The target is a bacterial GIY-YIG domain-containing protein.

Target sequence: MNKSSYVYILASGLNGTLYVGVTSNLIKRVWQHREGLADGFSKQYGVKNLVWYEVHAEIAEAIRREKQIKKWDRRWKLELIQKSNPRWLDLYADITS

Starting nanobody, numbered sequentially along its chain: EVQLVESGGGVVQPGGSLRLSCAASGFTLSKHIMYWYRQAAGIERELIAAISPRGTIYYVDSVKGRFTISRDNSENTMYLQMNSLRAEDTGLYYCARIRRLVLSQLFSSQYIWGQGTLVTVSS

This is the structural model for those sequences.
């Protein structure tokens, strides 16, 4: 249970600014971004909505995936989001309930 | 505990109509983003429609204008009205919701799926 890791994408809104991250505690990390407690980029650009995430059994796999996604052109990140969340809905409530 | 059950699939001629149902139990359907996916033979499941708690609706371009997603909160059921059906609409249709994060680790799955209902469009 405590070994799972997550690669995630936050957005400032529909087709907005993107932030890619990795964490072992997705709910807490997204909460930190939503409250402006995480880092200056997400606070400065209002990047708070969880629009995509991926579960990994191993932290090393999650880190490799996060680094891969960070290097992608924006269009490839958009394709990840569009495939499962084309309206860019905030997924935060769904993962907590 | 949490379950989704699809029904309403069948065999229909091109141009015909079907109404699919997705009955939910163990949670309040209207409080979650709900999805319709379909899967043709040999292809990955594709998202075709979604509805959010606030009523935001999505349709993939290939079904827009022909399919209508809706829900009945008193019956805890989501629907997909499919009109003007085409051969390429043939496939297994699933409803889904995002799994609670704690459970997605346990089940190695981000979504809760129904078992699917088969739609066949043939002359």
């Amino acid at each position: 249970m405590n070994k799972s890791s997550y690669v995630y994408i936050l957005a400032s809104g529909l087709n907005g600014t993107l932030y890619v991250g990795v964490t072992s505690n997705l709910i807490k990390r997204v909460w930190q971004h939503r409250e402006g407690l995480a880092d200056g980029f997400s606070k400065q650009y209002g990047v708070k909505n969880l629009v995509w995430y991926e579960v990994h059994a191993e932290i090393a796999e999650a880190i490799r995936r996060e680094k891969q996604i960070k290097k992608w052109d924006r269009r490839w990140k958009l394709e990840l989001i569009q495939k499962s969340n084309p309206r860019w809905l905030d997924l935060y409530a769904d993962i907590t309930s | 505990e949490v379950q989704l059950v699809e029904s309403g699939g069948g065999v229909v001629q091109p141009g015909g109509s079907l109404r699919l149902s997705c009955a939910a139990s163990g949670f309040t359907l209207s409080k979650h983003i709900m999805y319709w996916y379909r899967q043709a033979a040999g292809i990955e499941r594709e998202l075709i429609a979604a509805i959010s708690p606030r009523g935001t609706i999505y349709y993939v371009d290939s079904v827009k204008g022909r399919f209508t997603i809706s829900r009945d909160n008193s019956e805890n059921t989501m629907y997909l009205q499919m009109n003007s059906l085409r051969a390429e609409d043939t496939g297994l249709y699933y409803c889904a919701r995002i799994r609670r994060l704690v459970l997605s680790q346990l089940f190695s799955s981000q979504y809760i799926w129904g078992q699917g209902t088969l739609v066949t469009v043939s002359s």

All structures and binding outcomes here are computed predictions, and none comes from an assay.

Problem 1. With the starting nanobody as the template, does the CDR3 variant R97→W still hold onto the target as well as before?

Solution. No, it is predicted to hold far less well. Arginine hydrogen-bonds to the backbone of target S97, while the tryptophan variant has no reliable pose. A rigid ring probably cannot reproduce that bond.

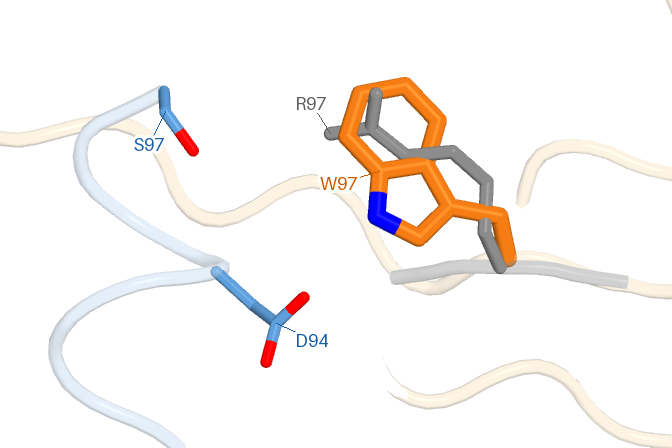
R97→W overlaid on the template's pose near target D94 and S97, with the old side chain gray, the new one orange and target residues blue. Dashes in these pictures mark polar contacts in a single prediction; the discussion ignores those that don't recur across predictions.

Problem 2. Do Q105→L and Q110→L, both in CDR3, strengthen binding?

Solution. No, predicted binding gets much weaker, with no clear bound arrangement. Binder Q105 hydrogen-bonds to target Y6, and Q110 to the backbone of target Y53. Leucine side chains can make neither bond, though the pairing hides which change matters.

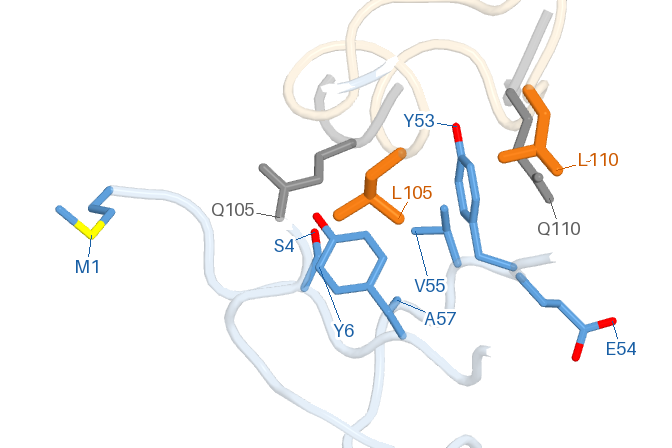
Q105→L and Q110→L with target S4, Y6, Y53 and V55.

Problem 3. Would the CDR3 mutations R100→Y and Q110→W disrupt binding?

Solution. Yes, modelled binding is severely disrupted. In the template, R100 rests against target S97, and Q110 against target Y53 and V55. Two large rings may be hard to accommodate, but the variant's placement is too uncertain to tell.

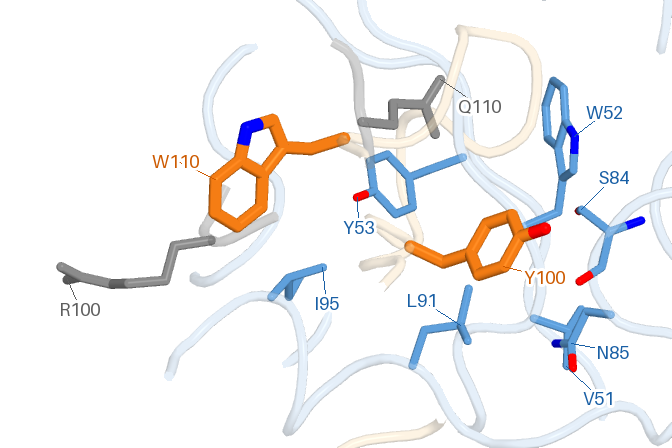
R100→Y and Q110→W on the template's pose, near target Y53, L91 and I95.

Problem 4. Tag the CDR3 variant carrying Q105→A and Q110→F: better, worse or tie.

Solution. Worse, by a wide predicted margin, and without a dependable pose. Both binder glutamines again give way to nonpolar residues, so losing their hydrogen bonds to target Y6 and Y53 is a plausible cost.

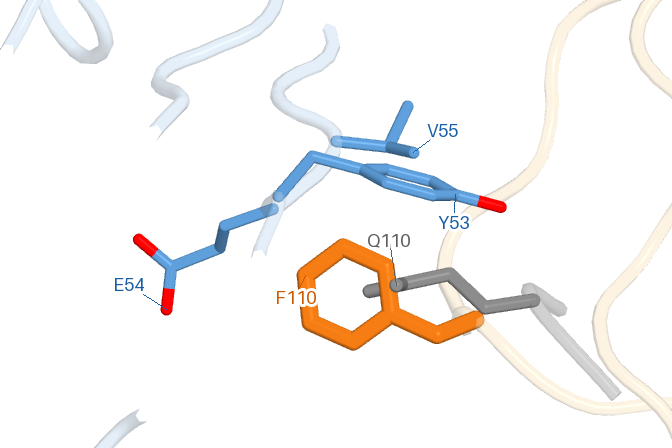
Q110→F beside target Y53, E54 and V55.

Problem 5. Does the CDR3 variant Y111→L hold the target more tightly?

Solution. Seemingly not; its predicted grip loosens sharply. The binder's tyrosine only grazes target S84, yet with leucine the complex cannot be modelled reliably. So slight a contact does not explain the loss.

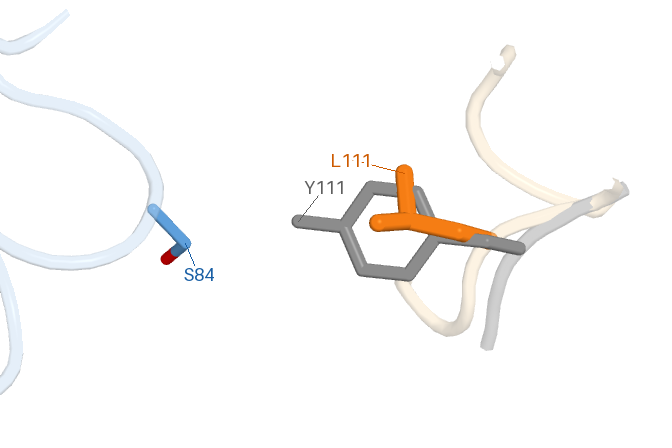
Y111→L on the template's pose, next to target S84.

Problem 6. At the same position, does Y111→V hold on as well as the template?

Solution. No, its computed hold is much poorer and its pose unresolved. Two smaller aliphatic residues now fail here, suggesting that tyrosine may support the binder's own loop shape.

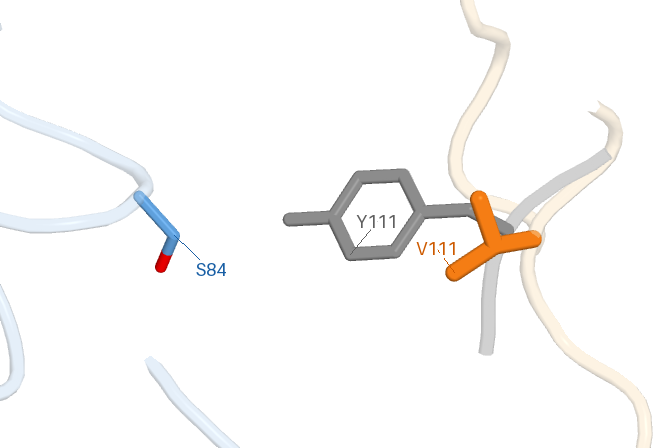
Y111→V on the template's pose, next to target S84.

Problem 7. Does I33→R in CDR1 strengthen binding?

Solution. No, binding is expected to get far weaker. Isoleucine lies against target L89 and D94, with a backbone hydrogen bond to the latter. Arginine could in principle pair with that aspartate, but no convincing pose emerges. The spot seems to prefer a compact hydrophobic group.

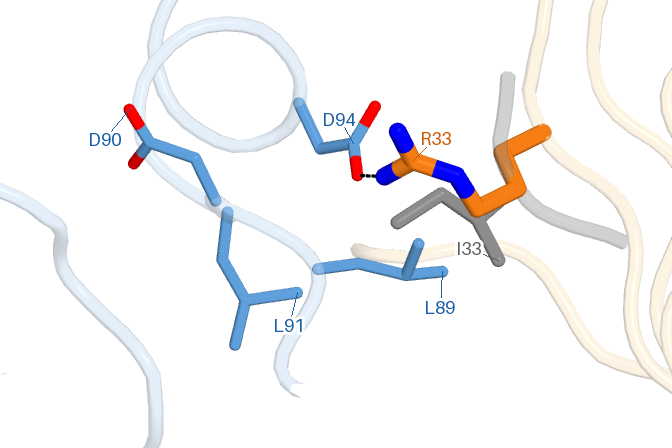
I33→R among target L89, D90, L91 and D94.

Problem 8. Would S52→F and T56→D in CDR2 disrupt binding?

Solution. Yes, predicted binding is disrupted, and the pose becomes uncertain. Binder S52 scarcely reaches target L89, while T56 sits against target R87 and L89. A charge beside that leucine may be costly, although neither mutation is tested alone.

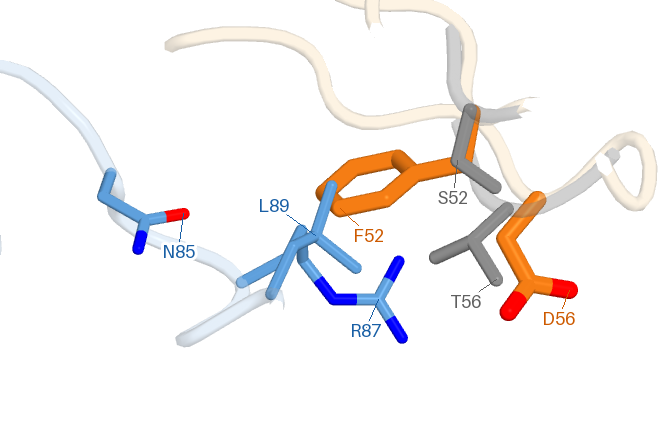
S52→F and T56→D on the template's pose, with target N85, R87 and L89.

Problem 9. Tag the CDR3 variant with R97→Y and R100→V: better, worse or tie.

Solution. Worse, and greatly so in the prediction. Both binder arginines engage S97, the target's last residue, and no trustworthy pose remains without them. Their positive charges may suit this end of the target, which includes the acidic D94.

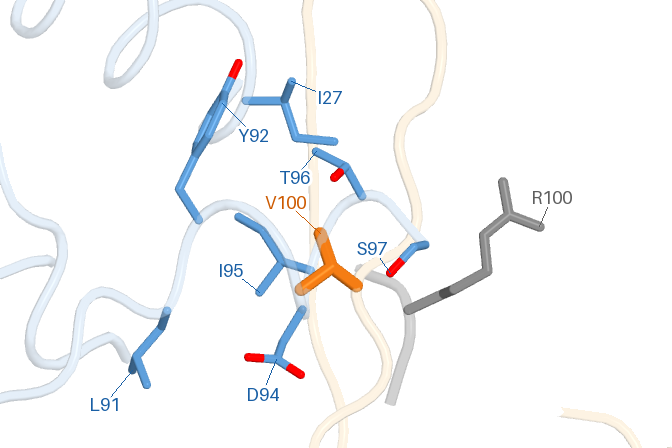
R100→V on the template's pose, near target D94, I95, T96 and S97.

Problem 10. Does the CDR2 variant S52→Y hold the target more tightly?

Solution. Seemingly yes; predicted binding improves, and this variant becomes the template. Where serine hardly meets target L89, tyrosine lies against both R87 and L89, probably filling unused space. Elsewhere, binder I98 gains contact with target I95, and binder R100 with target T96. The gains apparently outweigh some lost packing by binder T56 and Y58 and a lost hydrogen bond from binder H32 to target D94.

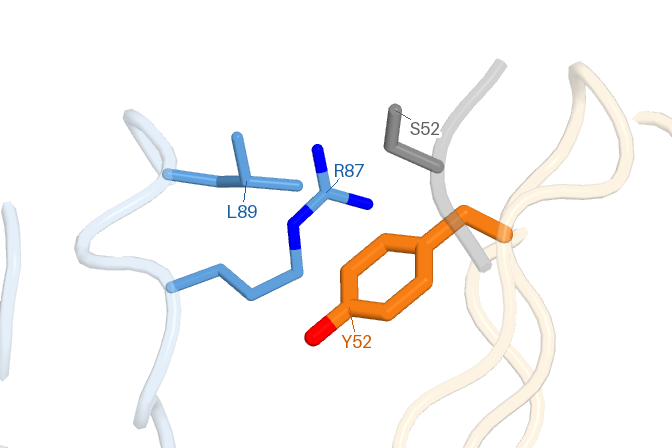
S52→Y with target R87 and L89.

Problem 11. With Y52→M in CDR2 and I98→H in CDR3, does the binder hold on as well as before?

Solution. No, it is predicted to hold far less well, with no settled pose. The variant gives up the ring against target R87 and L89 and puts a polar group where isoleucine meets target L91, D94 and I95. Either change could spoil hydrophobic packing.

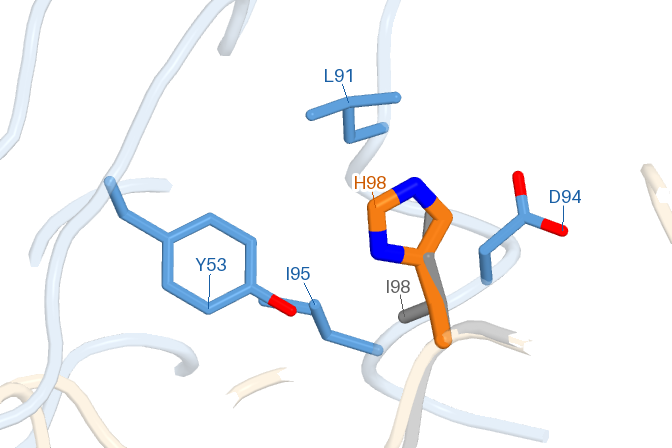
I98→H on the template's pose, among target Y53, L91, D94 and I95.

Problem 12. Do R99→K and S109→K in CDR3 strengthen binding?

Solution. No, computed binding gets much weaker, and the binder cannot be placed with confidence. Its R99 only brushes target Y53, D94 and I95, and its S109 only skims target V55. These marginal contacts leave the result unexplained.

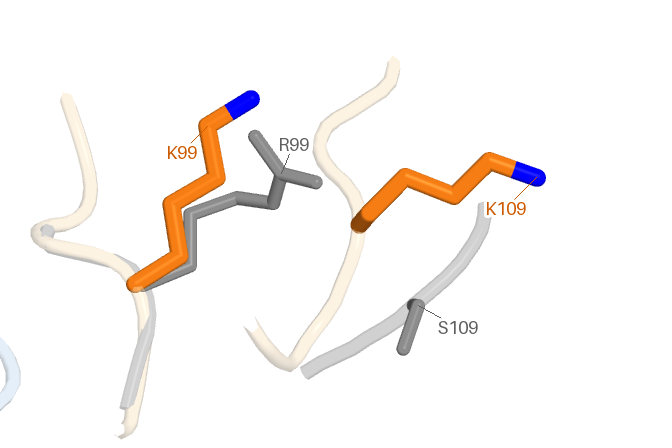
The binder mutations R99→K and S109→K, with no target residue near enough to draw.

Problem 13. Would H32→N in CDR1 and R100→S in CDR3 disrupt binding?

Solution. Yes, the predicted disruption is severe and leaves no credible pose. Binder H32 contacts target S97, and binder R100 contacts target T96 and S97. The smaller replacements may fall short of the target's tail.

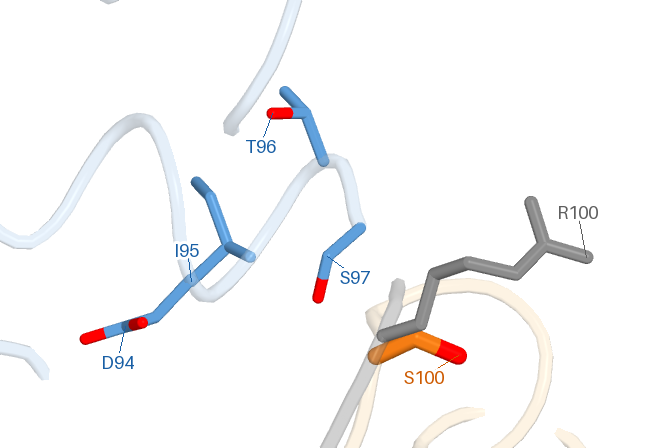
R100→S near target D94, I95, T96 and S97.

Problem 14. Tag the CDR3 variant with I98→L and L103→S: better, worse or tie.

Solution. Better in the prediction, so both mutations join the template. Binder L98 keeps the contacts with target L91, D94 and I95 and adds Y53, while binder S103 touches target N25 as leucine did. Binder R97 also gains a hydrogen bond to the backbone of target D94. Leucine's branching may fit this largely hydrophobic patch better, but the two mutations' effects cannot be separated.

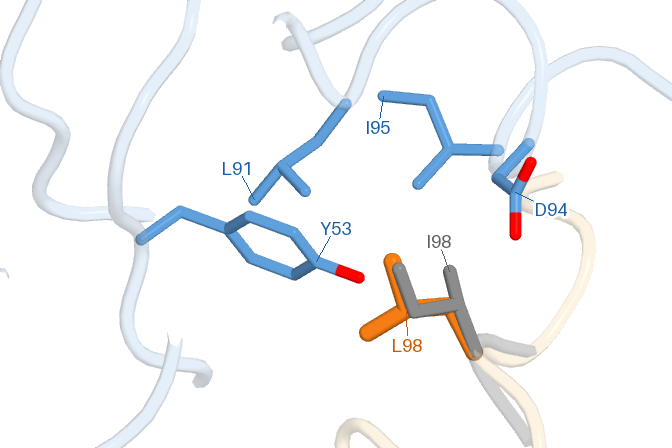
I98→L among target Y53, L91, D94 and I95.

Problem 15. Does the CDR3 variant with R99→G and F107→V hold on more tightly?

Solution. Seemingly not; its modelled grip loosens. Binder position 99 stays at the fringe of target Y53 and I95. Valine keeps phenylalanine's backbone hydrogen bond to target S4 and adds contact with target V55. However, binder I33 loses its packing with target L89, and binder L106 with target S4 and A57. A flexible glycine or the missing ring may let the loops shift.

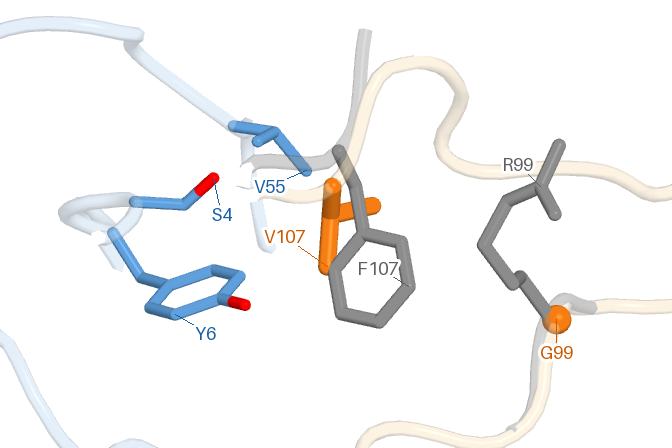
F107→V and R99→G with target S4, Y6 and V55.

Problem 16. With Y58→R in CDR2 and R99→K in CDR3, does the binder still hold on as well?

Solution. No, its expected hold is far weaker and its pose doubtful. Binder Y58 leans on target P86, a favorable ring-to-proline pairing that arginine probably cannot match. Binder R99 makes little contact, but all the variants that change it fare worse, so it may share the blame.

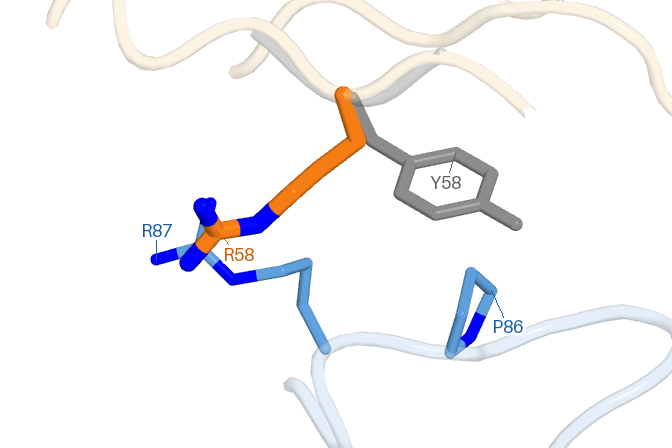
Y58→R on the template's pose, beside target P86 and R87.

Problem 17. Do I57→Y in CDR2 and Q110→L in CDR3 strengthen binding?

Solution. Yes, they strengthen predicted binding, and both are kept. Binder position 57 only grazes target R87 before and after. In this template, Q110 simply rests on target Y53 without its earlier hydrogen bond, whereas leucine spans target Y53, E54 and V55. Binder S104 gains a hydrogen bond to target K3, and binder Q105 and L106 gain backbone bonds to target S4, though binder L98 and L106 lose some packing. Q110→L also appears in Problem 2, so that loss may reflect Q105→L or the earlier template.

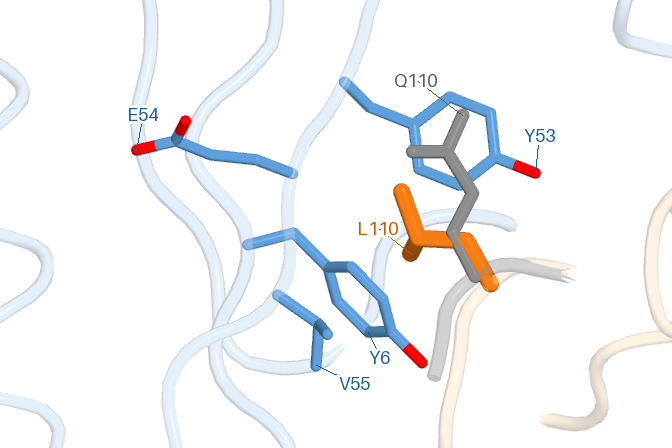
Q110→L with target Y6, Y53, E54 and V55.

The best design carries S52→Y, I57→Y, I98→L, L103→S and Q110→L. It is predicted to bind far better than the start, with a confidently modelled interface.

Final sequence: EVQLVESGGGVVQPGGSLRLSCAASGFTLSKHIMYWYRQAAGIERELIAAIYPRGTYYYVDSVKGRFTISRDNSENTMYLQMNSLRAEDTGLYYCARLRRLVSSQLFSSLYIWGQGTLVTVSS

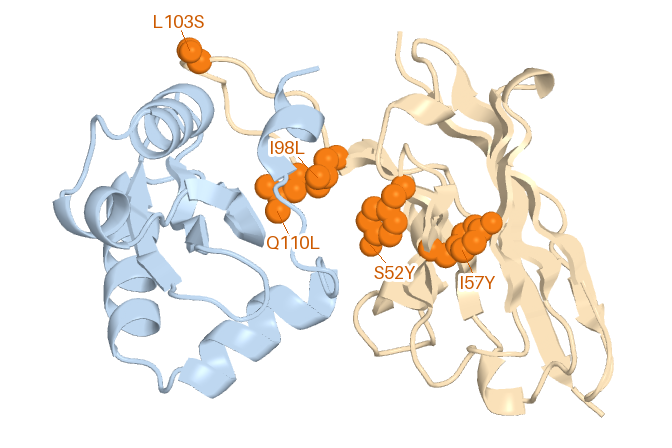
The final complex, with the target pale blue, the binder pale orange and the side chains that differ from the start as orange spheres.

The predictions favor well-fitted packing at three binder positions: tyrosine at 52 against target R87 and L89, leucine at 98 against target L91 and I95, and leucine at 110 along the target strand from Y53 to V55. Only the first is established by a single mutation. Binder I33, Y58, L101 and F107 add further aliphatic and aromatic contacts.

Around these, the predictions favor polar anchors. Binder H32, R97 and R100 hold the target's tail from D94 to S97, framework E44 forms a salt bridge with target K3's distant counterpart K83, and binder residues 104 to 107 hydrogen-bond to the target's N-terminal segment, mostly through their backbone.

They disfavor arginine at binder position 33, tryptophan at 97 and smaller aliphatic residues at 111. Less directly, paired mutations argue against histidine at 98, a short side chain at 100 and replacing Y58, R99 or Q105. A residue that makes little contact is not necessarily free to change.